# Mutational analysis of a minibinder against a Methanobacterium THUMP domain-containing protein

The target was a THUMP domain-containing protein from Methanobacterium.

Target sequence: MCTNEKFDILVMLKNHDPDELEDILSKIKDMNTSANKESQYFYIKECEVLKTLLIESNLDSKCTAHKLREDHGETVSYAVHMDGAVKTSLRCILQKVVELLDSKIKEGDSFKVVSNLRSMNLKSSEELNAAVSKEIENKLNLRCDEENPYWIVQLEVLGENTGITIFKHKNLLEMIQTH

Starting binder sequence: NATLIGYWPAMGIPLMLRPAGQPDGRWIVNLRLERSAATPTPEQRRALEETFDRLERDTREFLERQGVPEAEIRRAMEELRRARREVLEEFDRR

Predicted starting complex, target first:
């Protein structure tokens, strides 16, 4: 019911031309060195948001997203691992965020919600962030900390699909700096 | 317009699926063996058949999620099956 397109990596391209797709395919192929390669796969999917690719795989999505960011090349402007993906609706987003965050938190952890509206399916990032923050506080009894959160809950709204990634604030600089 | 590119690294089998850009709703389906792919063992051959079954299911589900009309889906899946047969024949020649 809340599942739509499956993906565990979000990629945004600089130009969205055929050479960029081949470059991404080539980079992912080069990562493939593990002993269990026979069962490994990935799908690269275009979506309605321009210059955006959704990758579904059974690979290490954090390592893959990192590798895609490393080249400093002209191909990838943004790549991030997704912990979950749901259809774009407030109900599905709230449900999935609580599910994902509950599996990671410890007593006393703080959080902050950020969102990127890459499409017009939702109208207000502020309203979305507020609704998600309220649900986290109510269901998980965690404190929102706008200045120094422990967890960042990041939402990527991509037309009919919303990706969710949850990471430690201290890791934010590492992810941004590999663009 | 939705594009699906799939890849199985162990077998060297890329799939590309995209609209042909024509009013008749045709889809371009390219599934083929990379030239560097090793000849499969009998165990790998069985795993390949399972992989193709999965690929067909995943491709159909993808097209359904994109809202593609059933007639276009059936046509695309026929092309995928044809390409699947060609890949298996290529392995048999190696």
């Amino acid at each position: 019911m809340c599942t739509n397109e499956k993906f565990d990596i979000l990629v945004m391209l600089k130009n969205h031309d055929p050479d960029e797709l081949e470059d991404i395919l080539s980079k992912i192929k080069d990562m493939n060195t593990s002993a269990n390669k026979e069962s490994q796969y990935f799908y690269i999917k275009e979506c309605e948001v321009l210059k955006t690719l959704l990758i579904e795989s059974n690979l290490d999505s954090k390592c893959t997203a990192h590798k895609l960011r490393e080249d400093h090349g002209e191909t990838v402007s943004y790549a991030v691992h997704m912990d979950g993906a749901v259809k774009t609706s407030l109900r599905c987003i709230l449900q999935k965020v609580v599910e994902l965050l509950d599996s990671k938190i410890k007593e006393g952890d703080s959080f902050k919600v950020v969102s990127n509206l890459r499409s017009m399916n939702l109208k207000s990032s502020e309203e979305l962030n507020a609704a998600v923050s309220k649900e986290i506080e109510n269901k998980l009894n965690l404190r929102c900390d706008e200045e120094n959160p422990y967890w960042i809950v990041q939402l990527e709204v991509l037309g009919e699909n919303t990706g969710i990634t949850i990471f430690k604030h201290k890791n934010l600089l590492e992810m941004i700096q590999t663009h | 317009n939705a594009t699906l590119i799939g890849y199985w690294p162990a077998m060297g089998i890329p799939l590309m699926l995209r609209p042909a850009g024509q009013p008749d709703g045709r889809w371009i389906v390219n599934l083929r063996l990379e030239r560097s792919a090793a000849t499969p063992t009998p165990e790998q051959r069985r795993a390949l058949e399972e992989t193709f079954d999965r690929l067909e299911r995943d491709t159909r589900e993808f097209l359904e999620r994109q809202g593609v009309p059933e007639a276009e889906i059936r046509r695309a899946m026929e092309e995928l099956r044809r390409a699947r047969r060609e890949v298996l024949e290529e392995f048999d020649r190696r």

All structures and changes in binding described here are computed predictions, not measurements.

## Trial 1. Ser36→Glu/Thr39→Glu/Glu50→Arg/Leu63→Met

After Ser36→Glu/Thr39→Glu/Glu50→Arg/Leu63→Met in the binder, the predicted affinity for the target was much lower. Positions 36 and 39 lay in a loop and positions 50 and 63 in the first helix, and none had been in steady contact with the target. The variant could not be placed reliably, and the contacts did not explain why. The starting design remained the parent sequence.

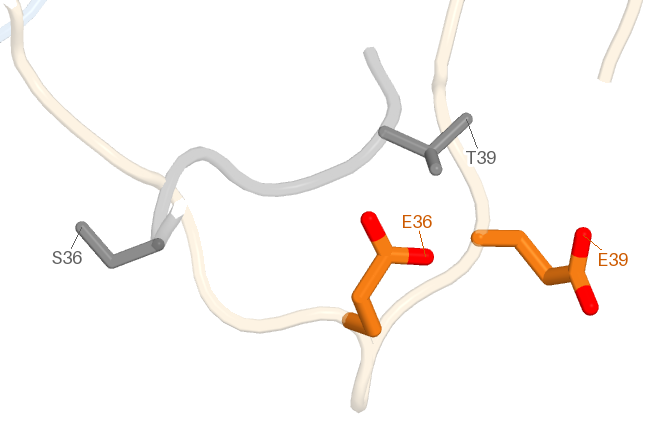
Ser36→Glu and Thr39→Glu overlaid on the earlier pose, with old side chains gray and new ones orange; target residues, blue in the close-ups, are too distant to appear here. These views use one predicted model apiece and draw its polar contacts as dashes; some don't hold up in repeat predictions, and the text doesn't count them.

## Trial 2. Thr51→Val

For the binder carrying Thr51→Val, association was predicted to be disfavored relative to the parent sequence. The mutation replaced a hydroxyl with a methyl group in the first helix. Thr51 had made no lasting target contact and the variant's pose was uncertain, so the cause was unclear. The mutation was dropped.

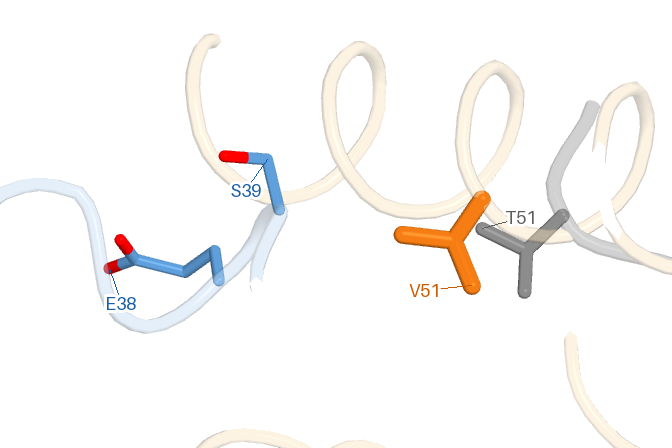
Thr51→Val with target Glu38 and Ser39.

## Trial 3. Met16→Arg

As a variant of the parent sequence, Met16→Arg was predicted to be a stronger binder. Met16, in the binder's second strand, had not engaged the target consistently, whereas Arg16 formed a salt bridge with Glu22 on a target helix. This new charge pair probably accounted for the gain, which came even though binder Arg65 now lay near the similarly charged target Lys6. The variant became the parent sequence.

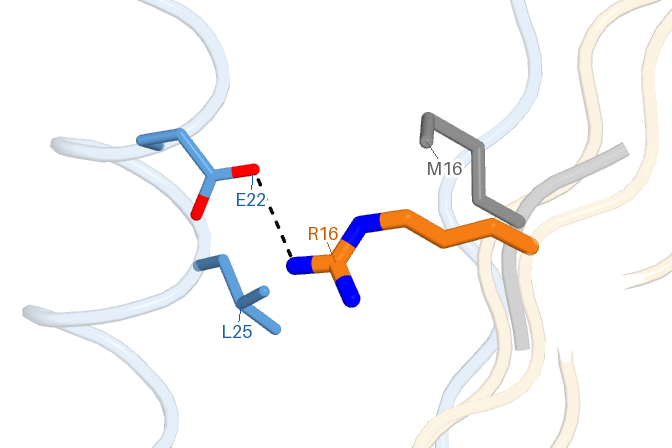
Met16→Arg with target Glu22 and Leu25.

## Trial 4. Gly6→Ala

The predicted consequence of Gly6→Ala for complex formation was a large loss. Gly6 lay in the binder's first strand, between Ile5 and Tyr7, whose backbones hydrogen-bonded to a target strand. It had only grazed target Phe42 and Tyr43. Ala6 pressed against Tyr43, and binder Tyr7 gained contact with target Ile28. The added contacts evidently did not help, possibly because even a methyl group crowded the paired strands. Gly6 was retained.

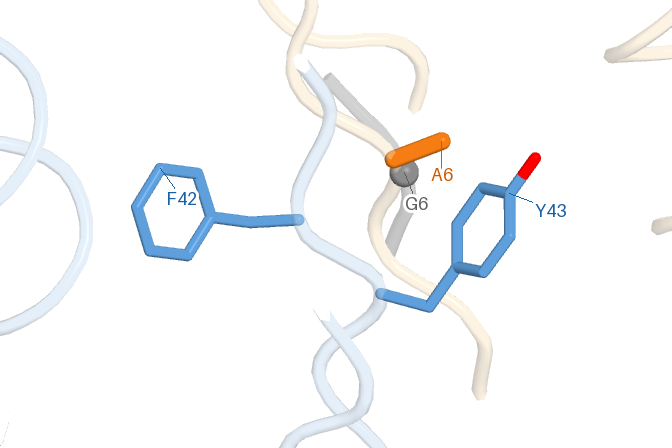
Gly6→Ala with target Phe42 and Tyr43.

## Trial 5. Thr3→Ile/Tyr7→Pro/Arg16→Gln/Glu34→Gln

With Thr3→Ile/Tyr7→Pro/Arg16→Gln/Glu34→Gln, the modelled association seemed to deteriorate sharply. In the parent sequence, Thr3 had hydrogen-bonded to target Glu46, and Tyr7 had paired with the backbone of target Phe42 while resting against Leu25 and Lys29. Binder Arg16 and Glu34 had formed salt bridges with target Glu22 and Lys29, respectively.

No dependable pose emerged for the variant. Proline lacks the backbone NH used in strand pairing, isoleucine has no hydroxyl, and glutamine is uncharged. Any of these changes could have contributed, and the set was discarded.

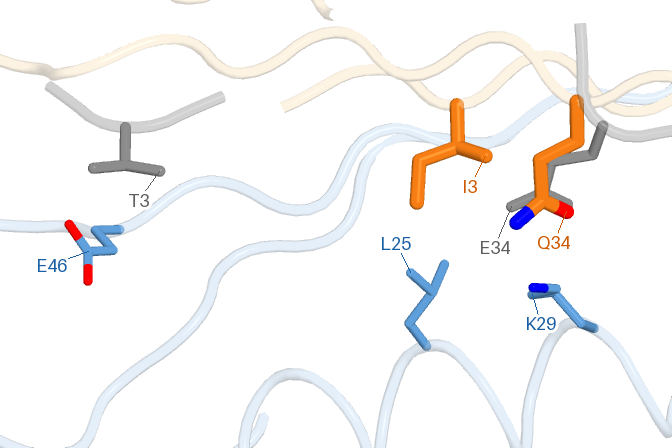
Thr3→Ile and Glu34→Gln overlaid on the earlier pose, with target Leu25, Lys29 and Glu46.

## Trial 6. Trp8→Tyr

According to the model, Trp8→Tyr likely diminished binding. Trp8, in the first strand, had lain against target Tyr41 and Tyr43. Tyr8 kept these contacts and added a hydrogen bond to Tyr43, while binder Ala10 picked up contact with target Lys37. The smaller ring may have buried less surface, but the contacts themselves gave no reason for the decline. The parent sequence was unchanged.

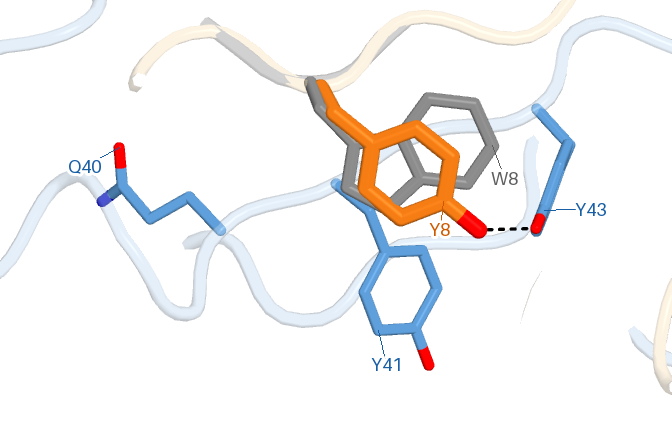
Trp8→Tyr with target Gln40, Tyr41 and Tyr43.

## Trial 7. Tyr7→Asp

After Tyr7→Asp, the computed affinity was far lower. Binder Tyr7 had paired with the backbone of target Phe42 and made side-chain contacts with Leu25, Lys29 and Phe42. The variant had no well-defined pose. A short, charged side chain probably could not replace an aromatic ring on this largely nonpolar surface, despite the nearby lysine. Tyr7 was kept.

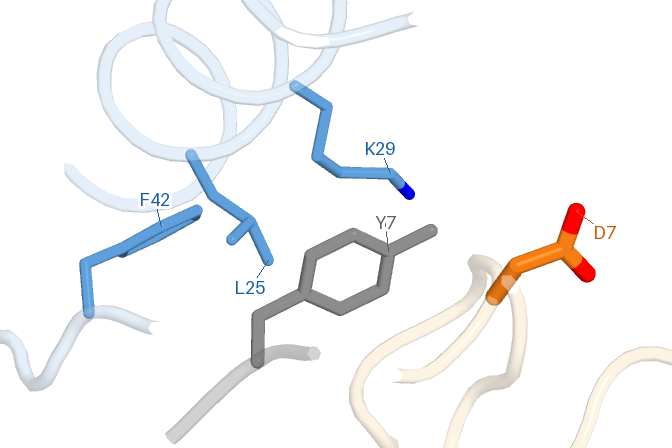
Tyr7→Asp overlaid on the earlier pose, with target Leu25, Lys29 and Phe42.

## Trial 8. Ile5→Tyr/Pro9→His/Asp58→Met/Gln66→His

For the binder carrying Ile5→Tyr/Pro9→His/Asp58→Met/Gln66→His, association was predicted to be strongly disfavored. Ile5 had nestled against target Leu21 and Leu25 and paired with the backbone of Ile44, while the binder's loop residue Pro9 had touched target Asn32. From the first helix, Asp58 and Gln66 had hydrogen-bonded to target Tyr43 and Glu5, respectively.

The model could not position the variant with confidence. Crowding at position 5 and loss of the Asp58 carboxylate were plausible causes, but were not separated from the other changes. None of the mutations was carried forward.

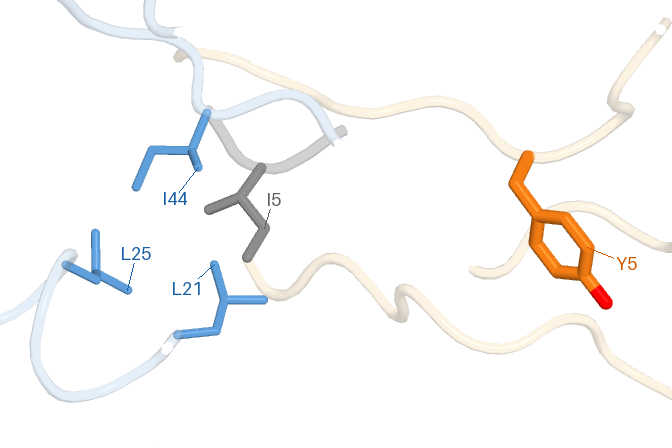
Ile5→Tyr overlaid on the earlier pose, with target Leu21, Leu25 and Ile44.

## Trial 9. Trp8→Tyr/Pro40→Ala/Glu50→Arg/Arg94→Gln

The variant Trp8→Tyr/Pro40→Ala/Glu50→Arg/Arg94→Gln was predicted to bind more strongly than the parent sequence. Tyr8 again preserved the contacts with target Tyr41 and Tyr43 and added a hydrogen bond to Tyr43. Glu50 had made no steady target contact, but Arg50 reached from the first helix to form a salt bridge with target Glu38. The binder's loop positions 40 and 94 had no persistent target contact before or after.

Because Trp8→Tyr alone had been unfavorable, the salt bridge was a plausible source of the gain, although this trial did not isolate it and Arg50 had also been part of the rejected variant in trial 1. All four mutations entered the parent sequence.

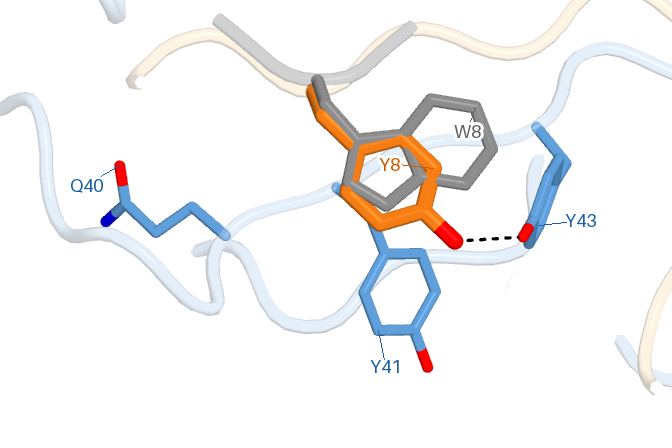
Trp8→Tyr with target Gln40, Tyr41 and Tyr43.

## Trial 10. Thr3→Ile

Thr3→Ile produced a large predicted loss in complex formation. Thr3, near the start of the first strand, had hydrogen-bonded to target Glu46 both between backbones and through a side chain. The variant gave no trustworthy pose. Isoleucine is β-branched like threonine but lacks its hydroxyl, which suggested that the polar interaction helped secure this end of the strand. The mutation was rejected.

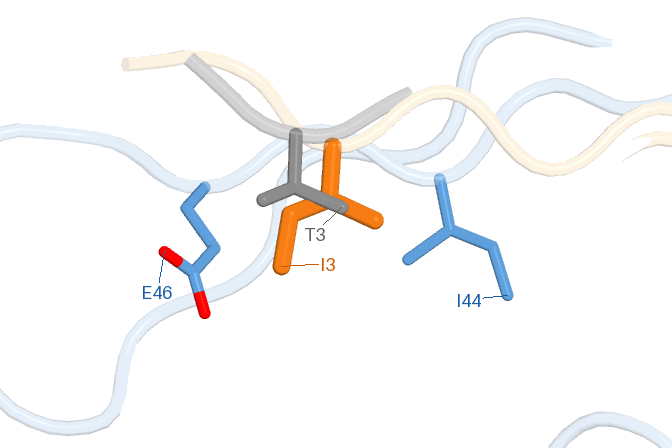
Thr3→Ile with target Ile44 and Glu46.

## Trial 11. Arg50→Glu

With the reversion Arg50→Glu, the modelled association seemed to weaken. The salt bridge to target Glu38 disappeared, and Glu50 found no steady partner, as expected of an acidic side chain near another. This single change isolated position 50 and supported a contribution from Arg50 to the gain in trial 9. Arg50 stayed in the parent sequence.

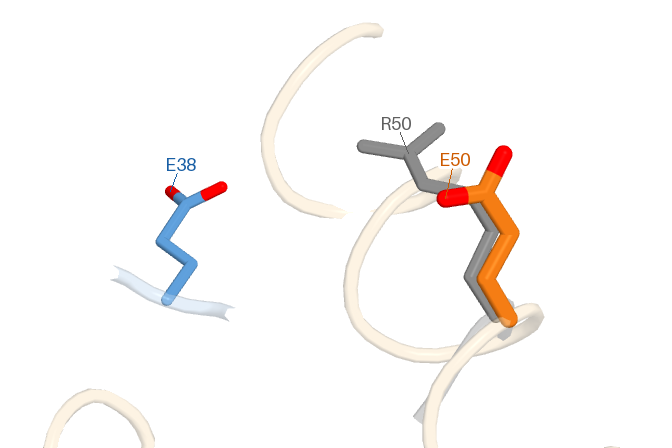
Arg50→Glu with target Glu38.

## Trial 12. Ala10→Tyr/Arg16→His/Arg54→Ile/Asp58→Leu

The model indicated that Ala10→Tyr/Arg16→His/Arg54→Ile/Asp58→Leu likely diminished binding substantially. Ala10, in a binder loop, had touched target Glu38, and Arg16 had formed the salt bridge with target Glu22. In the first helix, Arg54 had lain against target Tyr41 and Asp58 had hydrogen-bonded to target Tyr43.

The variant's placement was unreliable. It removed several charged interface groups and added bulk at position 10, so no single cause could be assigned. The parent sequence was kept.

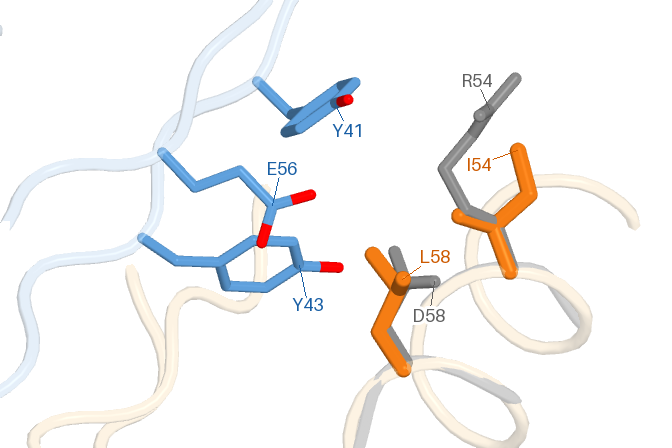
Arg54→Ile and Asp58→Leu overlaid on the earlier pose, with target Tyr41, Tyr43 and Glu56.

## Trial 13. Thr3→Lys

After Thr3→Lys, the predicted affinity was much lower. Lys3 kept the backbone pairing and general contact with target Glu46, but lost the side-chain hydrogen bond and formed no salt bridge in its place. Binder Arg65 was no longer close to target Lys6, yet this did not compensate. Together with Thr3→Ile, the result suggested that the site favored a short hydroxyl-bearing residue over either a hydrophobic or a long cationic one. Thr3 was retained.

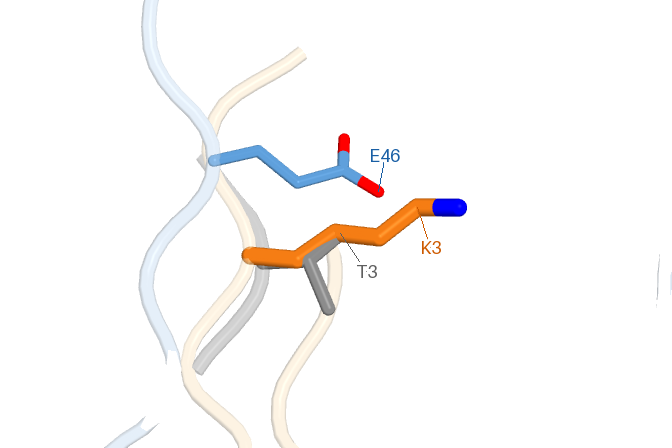
Thr3→Lys with target Glu46.

## Trial 14. Pro14→Glu

For the binder carrying Pro14→Glu, association was predicted to be strongly favored over the parent sequence. Pro14, in the second strand, had made no sustained target contact. Glu14 formed a salt bridge with target Lys29, which also paired with binder Glu34. Elsewhere, binder Arg65 gained contact with target Lys6, and binder Ala10 lost contact with target Glu38.

The added charge pair probably drove the gain, and replacing proline may also have regularized the strand. The variant became the parent sequence.

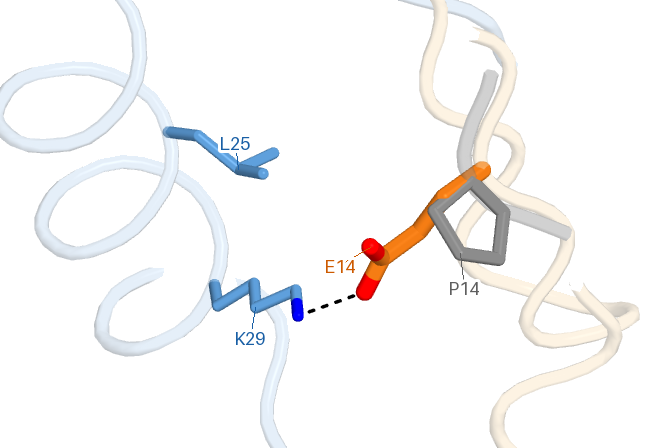
Pro14→Glu with target Leu25 and Lys29.

## Trial 15. Ile5→Glu

As a variant of the parent sequence, Ile5→Glu was predicted to be a far weaker binder. Glu5 preserved the backbone pairing with target Ile44 but lost the contacts that Ile5 had made with target Leu21, Glu22 and Leu25. The hydrogen bonds from binder Thr3 to target Glu46 and the salt bridge from binder Glu34 to target Lys29 also vanished, while binder Met11 came to touch target Glu38. A carboxylate among leucines and beside an acidic residue probably unsettled the wider interface. The mutation was discarded.

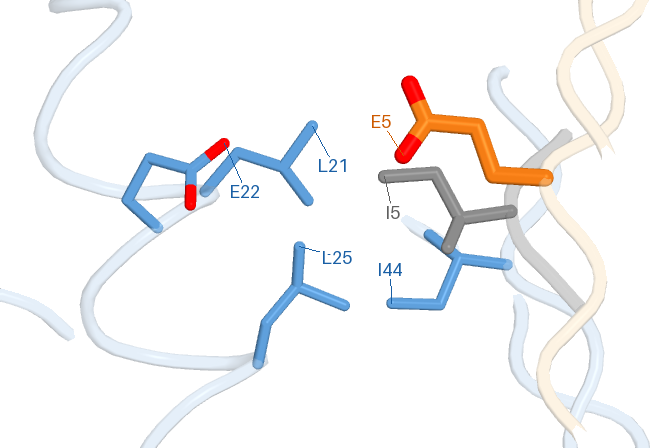
Ile5→Glu with target Leu21, Glu22, Leu25 and Ile44.

## Final design and preferences of the target

The best design came from trial 14 and carried Trp8→Tyr/Pro14→Glu/Met16→Arg/Pro40→Ala/Glu50→Arg/Arg94→Gln. It was predicted to bind far better than the starting design, with a confidently modelled interface.

Final binder sequence: NATLIGYYPAMGIELRLRPAGQPDGRWIVNLRLERSAATATPEQRRALERTFDRLERDTREFLERQGVPEAEIRRAMEELRRARREVLEEFDRQ

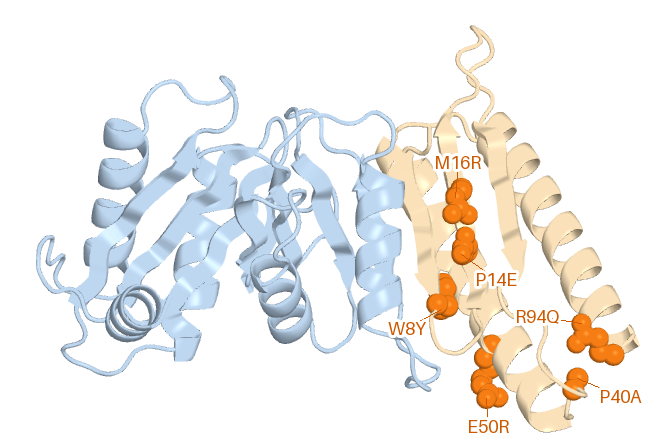
The final complex, with the target pale blue, the binder pale orange and side chains that differ from the start as orange spheres.

The predictions favored a binder strand paired with target Phe42, Ile44 and Glu46. Along that strand, they favored threonine at position 3, a branched hydrophobic residue at 5, glycine at 6 and an aromatic ring at 7, with positions 5 and 7 covering the target helix around Leu25. An aromatic residue at binder position 8 lay against target Tyr41 and Tyr43, although tyrosine showed no advantage over tryptophan on its own. Binder Arg54, Asp58 and Gln66 contacted target Tyr41, Tyr43 and Glu5, respectively, but were never varied individually.

Each predicted gain included a complementary charge at a previously unengaged binder position: Glu14 for target Lys29, Arg16 for target Glu22 and Arg50 for target Glu38. The predictions favored adding such pairs around an intact strand, while avoiding acidic residues at binder positions 5, 7 and 50, a side chain at position 6, and loss of the hydroxyl at position 3.